# Fitting a nanobody to a helix-and-loop patch on Clp protease

This site on the proteolytic subunit of bacterial ATP-dependent Clp protease mixes greasy side chains with exposed charges across helices and adjoining loops. A binder has to cover the nonpolar surface without leaving charged groups stranded away from water. All structures and binding changes here came from computer prediction, with no lab measurement.

Target sequence: MEPFHIGGQIAEGTDNAIFDAVARKIANGYRELTLTINSTGGCVGTSIAIYSMLRSLPIPVTTYVIGTCQSAAVLIFLAGSKRLITPSSTLMTHGPARQTSQSITLEVAEQIVEALKCDHHAMATIISERLGIDHDGALQYILSEHWFSAEEATKAKFATEISELCHESPILR

Starting nanobody: QVQLVESGGGLVQAGGSLRLSCAASGSISKNFLIGWYRQAPGKQRELVAAIFSGSNTFYADSVKGRFTLSRDNAKNTVYLQMNSLKPEDTAVYYCNVLQKTDYWGQGTQVTVSS

The predicted pose of the binder on its target:
Amino acid sequence: MEPFHIGGQIAEGTDNAIFDAVARKIANGYRELTLTINSTGGCVGTSIAIYSMLRSLPIPVTTYVIGTCQSAAVLIFLAGSKRLITPSSTLMTHGPARQTSQSITLEVAEQIVEALKCDHHAMATIISERLGIDHDGALQYILSEHWFSAEEATKAKFATEISELCHESPILR
Amino acid sequence: QVQLVESGGGLVQAGGSLRLSCAASGSISKNFLIGWYRQAPGKQRELVAAIFSGSNTFYADSVKGRFTLSRDNAKNTVYLQMNSLKPEDTAVYYCNVLQKTDYWGQGTQVTVSS
């Protein structure tokens, strides 16, 4: 069975793997999906693509943090209409960063600033929509690093419910 | 409620081409998935190709590079261009629209002779 899980870093190609897994599950008759998450984050663009695709599906999607959900992985978590988190899981939000291997001239610096502004706006927009808070409130979660216990993440509305994995869970079949 | 009308099936020699059409009528929601399934005798129905919302496409491995899915949004019509057909592509091809529930066409037979 193809895993429907995001573990580790979100890299280029993770979105294609998730798209393929979704198509296979729908083809096999699934009419609701659960995506488990244990990730420290990674590529912001890839995470937004996964978010957008999951939000566009005509069937219910549950996202389920079963370990940690950090940085860009939070965007994928927020795609779920139901957002479950195990009691021992953690969630962390911070602002996107960009790495460069080239010398930073004025032109390069200006390009990085513009890209980061776009990333911040996209992240804040997703957080604002999914938590039901205004854009400025959403920005507060990404202007600095915030760590959440499962209870704190639920109180802040990142998660909709705290839930333990159980033997009868669809993800353990 | 959605109604689906398939057309374009038939008999073709191996290496040939066919173009299937699926015209959808009725209420199509903003979020939908539309695609083609096929079922050969004695086998389970399998997804061949699908368009997700936002124009992302999926193709089964067995048809990648040979089949192309396209959509005419103005007519709510999806086309499956099937090139380099093989005898193993012989099946009844069904159009499907998924929006909260599945809607199926009646199927169109594709037969590929050697």

Numbering runs sequentially along each chain, without an antibody scheme. Each trial was compared with the parent, meaning the best design up to that point.

## CDR2 and the helical face

Trial 1 combined binder mutations Gly54 to Asn, Asn56 to Arg and Thr57 to Ile. The predicted consequence for complex formation was a large gain, and this variant became the parent. None of the old residues had touched the target consistently, and of the new ones only Arg56 did, forming a salt bridge with target Asp20.

The nanobody also moved, bringing its CDR1 Phe32 against target Ile26, Leu57 and Pro58. Binder Asn31 left target Ser56, and binder Asp61 lost its salt bridge to target Arg24. No single mutation could be given the credit.

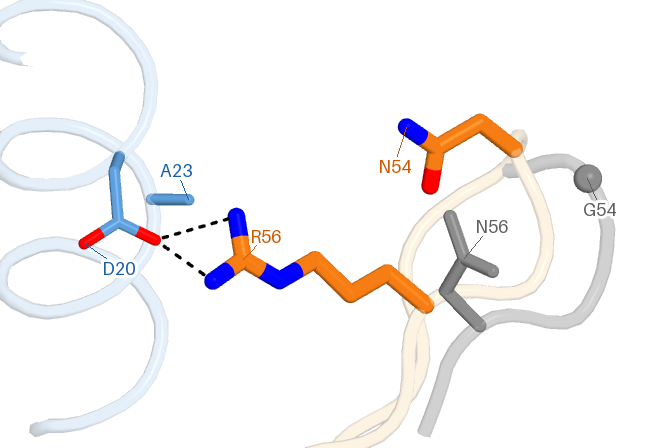
Asn56 to Arg and Gly54 to Asn near target Asp20 and Ala23, with the old binder laid onto the new pose (old side chains gray, new ones orange, target residues blue). Throughout, dashed lines are the polar contacts of just the one model drawn; some don't hold up in repeat predictions, and the text doesn't count them.

Trial 2 changed binder Phe58 to Trp. The variant was predicted to lose much of its affinity and was dropped. Phe58 had lain against Ala23, Arg24 and Ala27 of a target helix, whereas the Trp variant could not be placed reliably. Alanines let a flat ring approach a helix closely, and the larger indole may have spoiled that fit.

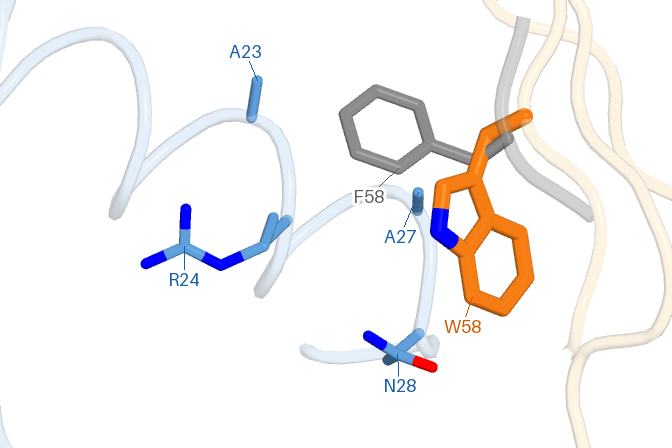
Phe58 to Trp laid onto the parent's pose, beside target Ala23, Arg24, Ala27 and Asn28.

Trial 3 made binder mutations Phe52 to Tyr, Phe58 to Leu and, in CDR3, Leu98 to Arg. The computed verdict was sharply reduced binding, so the parent stayed. Phe52 had covered target Ala23, Ile26 and Ala27, and Leu98 had met target Arg31, Pro58 and Ile59. With both replaced along with Phe58, no dependable complex emerged. Charge repulsion from target Arg31 was one plausible problem among several.

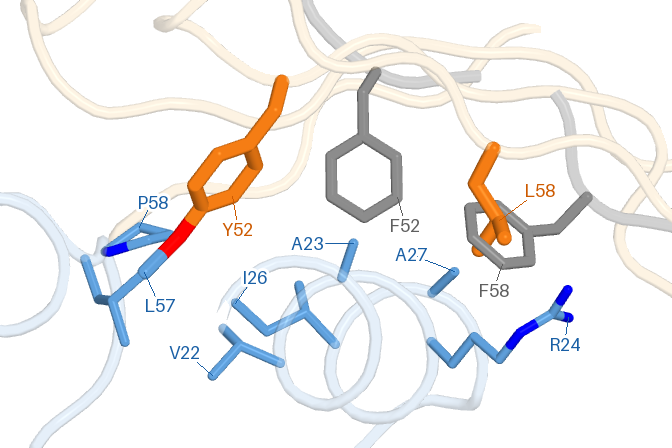
Phe52 to Tyr and Phe58 to Leu, with target residues including Ala23, Arg24, Ile26 and Ala27.

Trial 4 swapped binder Arg56 to Lys, which left modelled binding about the same and was not kept. The salt bridge to target Asp20 disappeared, and Lys rested against target Phe19 instead. As the nanobody shifted, its Phe32 lost its contacts, its Phe52 reached target Phe19 and Leu57, and its Asn31 regained target Ser56. The salt bridge thus seemed dispensable, perhaps because other packing compensated.

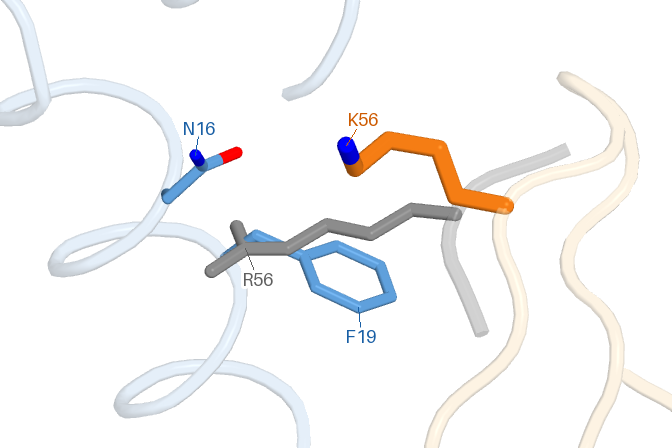
Arg56 to Lys near target Asn16 and Phe19, with the old binder laid onto the new pose.

Trial 5 tested binder Phe52 to Tyr alone. In the computational screen it was predicted to weaken binding greatly, and it was discarded. Tyr still touched target Ile26 but lost Ala23 and Ala27, and the displaced nanobody gave up its Phe32 contacts too. A hydroxyl needs room and a hydrogen-bond partner, which this nonpolar patch probably could not offer.

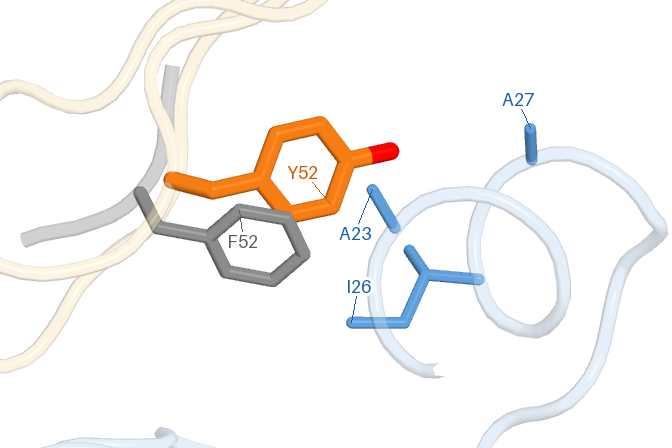
Phe52 to Tyr near target Ala23, Ile26 and Ala27, with the old binder laid onto the new pose.

Trial 6 combined binder Phe52 to Tyr, Arg56 to Lys and Phe58 to Ala. Per the model, these probably lowered affinity a great deal, and the parent was retained. Both phenyl rings on the target helix and the bridge to target Asp20 had been altered, and no trustworthy arrangement was found. Since Tyr52 alone had already been costly, the effect of Ala58 remained unknown.

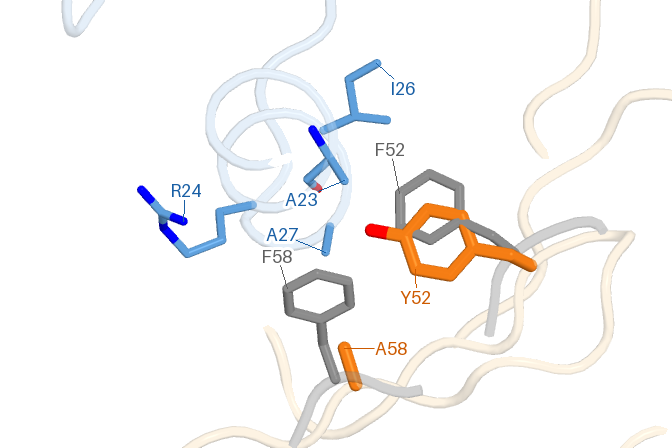
Phe52 to Tyr and Phe58 to Ala laid onto the parent's pose, beside target Ala23, Arg24, Ile26 and Ala27.

## CDR3 and the target's loops

Trial 7 changed binder Leu98 to Ile. Complex formation suffered a large predicted loss, so Leu stayed. Ile kept target Pro58 and picked up Ile26, but lost Arg31 and Ile59. The nanobody shifted, and its Phe32 came away while its Phe52 and Arg56 reached target Phe19. Arg56 also hydrogen-bonded to target Asn16. Leu and Ile differ only in where they branch, so shape likely mattered beyond greasiness.

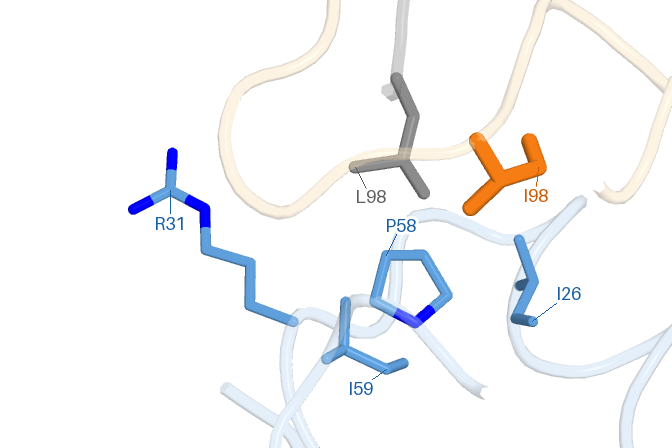
Leu98 to Ile, with target Ile26, Arg31, Pro58 and Ile59.

Trial 8 tried binder Leu98 to Phe. This variant was expected to have far lower affinity and was set aside. Leu had nestled among target Arg31, Pro58 and Ile59, but with Phe the model could not settle on a binding mode. A rigid ring may have been a poor substitute for Leu's forked tip.

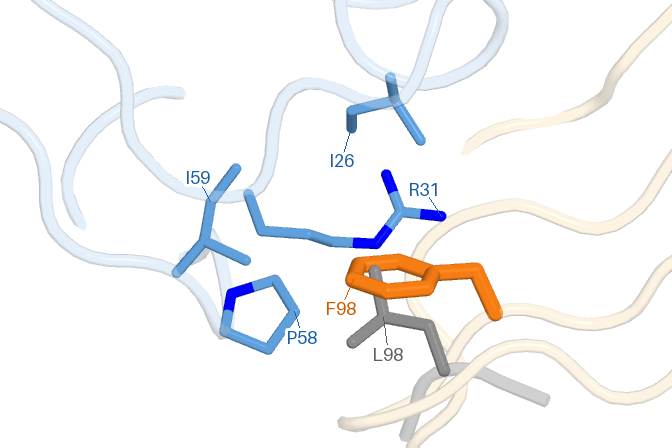
Leu98 to Phe, with target Ile26, Arg31, Pro58 and Ile59.

Trial 9 lengthened binder Asp102 to Glu. The model's verdict was improved binding, and the variant became the parent. Asp had both pressed against target Arg31 and formed a salt bridge with it, while Glu kept only the bridge. Binder Phe32 withdrew, binder Phe52 gained target Phe19 and Leu57, and binder Asn31 met target Ser56. Those same rearrangements had brought no benefit in trial 4, so the extra methylene may have helped by letting the charges pair more comfortably.

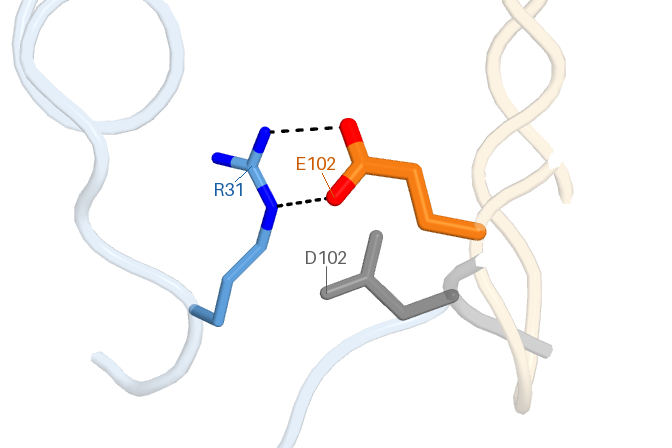
Asp102 to Glu, with target Arg31.

## CDR1 and neighboring contacts

Trial 10 introduced binder Asn31 to Tyr in CDR1. Swapped into the parent, it impaired predicted binding and was not adopted. Asn had sat against target Ser56 and Pro58, whereas Tyr found no lasting partner. Binder Phe32 swung back onto the target, but binder Phe52 lost target Phe19 and Leu57, and binder Ser53 lost its hydrogen bond to the backbone of target Ser56. This edge apparently suited the smaller side chain.

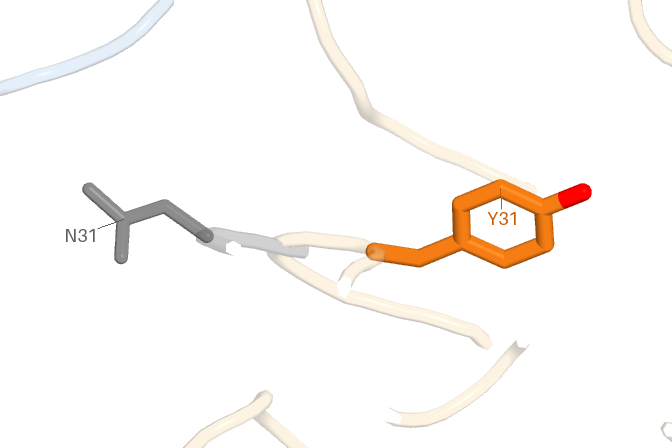
Asn31 to Tyr, with the old binder laid onto the new pose and no target residue close enough to draw.

Trial 11 combined binder Phe32 to Leu, Phe52 to Ile and Glu102 to Thr. The screen predicted much weaker binding, leaving the parent in place. Phe32 had only grazed the target, but Phe52 had spanned target Phe19, Ala23, Ile26 and Leu57, and Glu102 had paired with target Arg31. The variant yielded no credible complex. Losing that ring or that charge could have been responsible, though neither was isolated here.

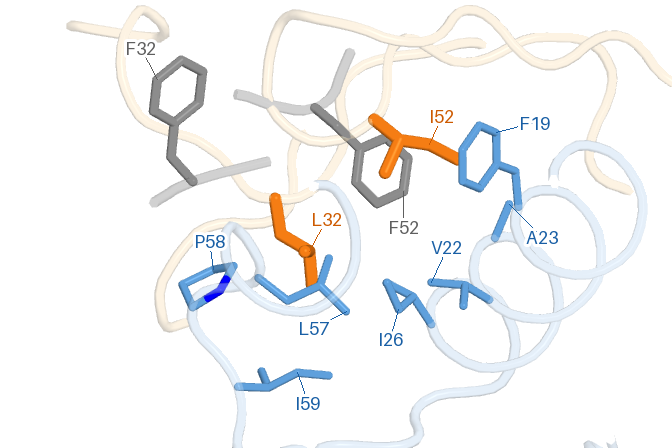
Phe52 to Ile and Phe32 to Leu, with target residues including Phe19, Ala23, Ile26, Leu57 and Pro58.

## Position 98 beside target Pro58

Trial 12 changed binder Leu98 to Met. According to the model, this probably cut affinity steeply, and it was rejected. Leu's contacts with target Arg31, Pro58 and Ile59 gave way to an uncertain placement of the whole nanobody. Met is nonpolar and similar in size, but its flexible, unbranched chain may have filled the space less well.

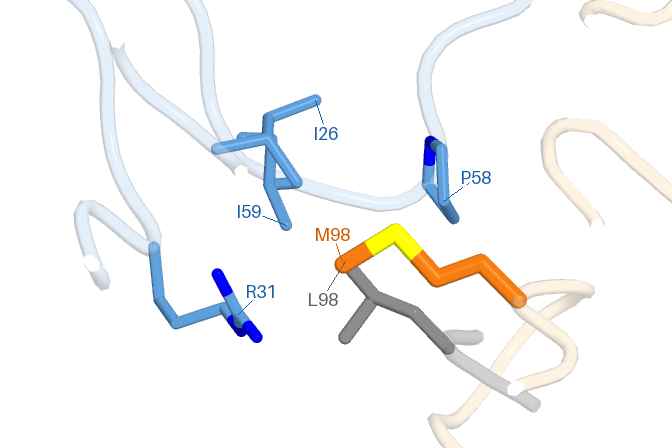
Leu98 to Met, with target Ile26, Arg31, Pro58 and Ile59.

Trial 13 changed binder Leu98 to Asp. The computed effect on complex formation was a large loss, and Leu remained. Although target Arg31 offered a nearby positive charge, no reliable complex formed. Burying a carboxylate where Leu had covered target Pro58 and Ile59 would likely have cost too much.

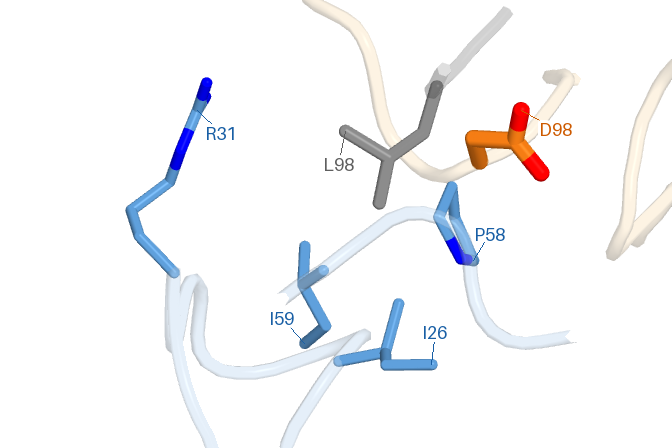
Leu98 to Asp, with target Ile26, Arg31, Pro58 and Ile59.

Trial 14 revisited binder Leu98 to Phe, now alongside Glu102. The variant was again predicted to lose substantial affinity and was dropped. This time Phe kept target Arg31, Pro58 and Ile59 and added Ile26, so the contacts alone did not explain the loss.

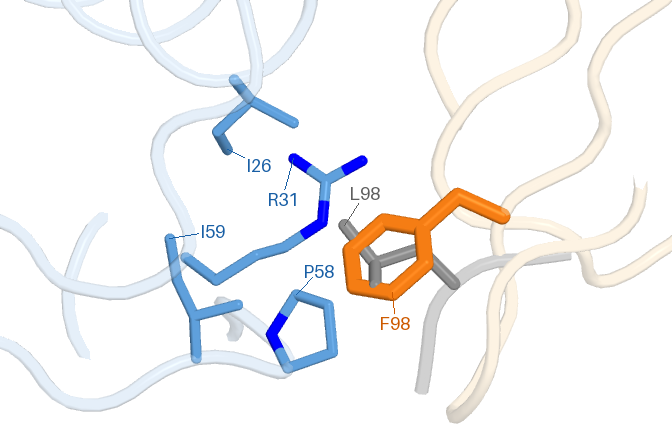
Leu98 to Phe in the Glu102 parent, with target Ile26, Arg31, Pro58 and Ile59.

## Side chains in CDR1 and CDR2

Trial 15 changed binder Leu33 to Ile in CDR1. The predicted verdict was improved binding, making this the new parent. Leu had leaned on target Ile26, while Ile lay against target Pro58. Branching nearer the backbone may have suited the proline ring, although the exchange of partners did not establish why.

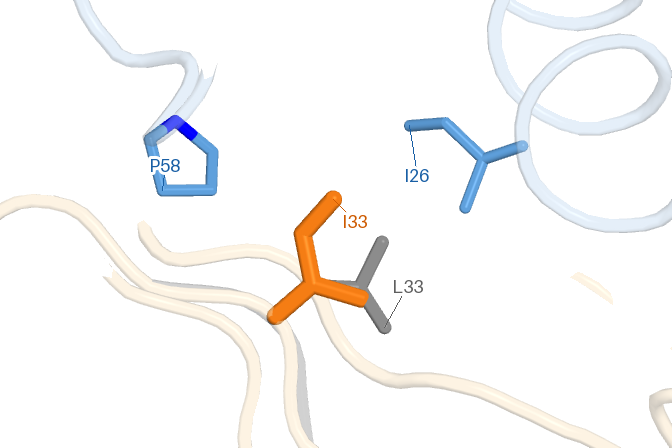
Leu33 to Ile, with target Ile26 and Pro58.

Trial 16 placed binder Ser55 to Arg in CDR2. The swap did not appreciably alter modelled binding and was not carried forward. Neither residue held a contact with the target, so the added charge presumably faced solvent.

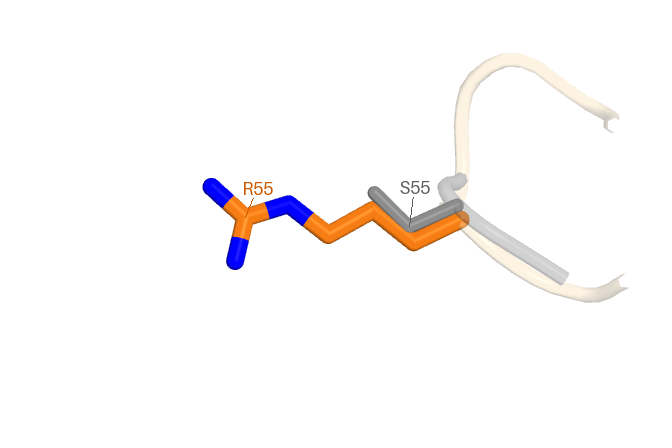
Ser55 to Arg, with no target residue close enough to draw.

## What this target asks of a binder

The best design came from trial 15 and carried Leu33 to Ile, Gly54 to Asn, Asn56 to Arg, Thr57 to Ile and Asp102 to Glu. It was predicted to bind far better than the start, with a confidently modelled interface.

Final sequence: QVQLVESGGGLVQAGGSLRLSCAASGSISKNFIIGWYRQAPGKQRELVAAIFSNSRIFYADSVKGRFTLSRDNAKNTVYLQMNSLKPEDTAVYYCNVLQKTEYWGQGTQVTVSS

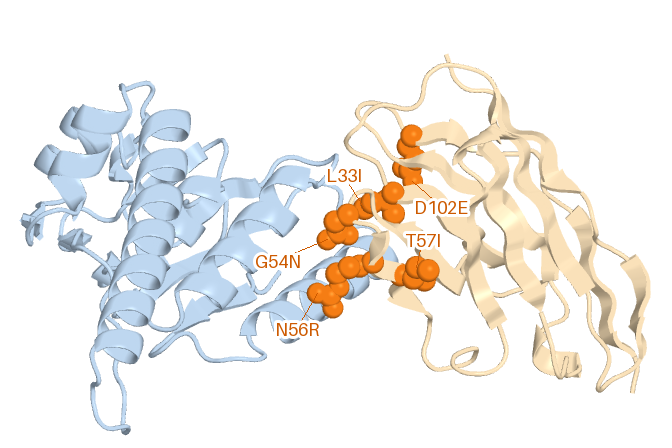
The final complex, with the target pale blue, the binder pale orange and side chains that differ from the start as orange spheres.

The predictions favored closely fitted nonpolar side chains at the center. Binder Phe52 covered target Phe19, Ala23, Ile26 and Leu57, and binder Phe58 lay on target Ala23 and Arg24. At the target's loops, Leu outperformed every replacement tried at binder position 98, and Ile was preferred at binder position 33, beside target Pro58.

Around that core, the predictions favored Glu at binder position 102 to pair with target Arg31, and compact Asn at binder position 31. Binder position 56 accepted Arg or Lys, with Arg ending up against target Phe19 and hydrogen-bonded to Asn16. Binder Tyr37, Ser53 and Asp61 added polar links to target Arg31, the Ser56 backbone and Arg24, respectively, but were never varied.

The predictions argued against a hydroxyl on binder Phe52, larger rings at binder positions 31 and 58, and changing the shape or charge of binder Leu98, even by a seemingly conservative mutation.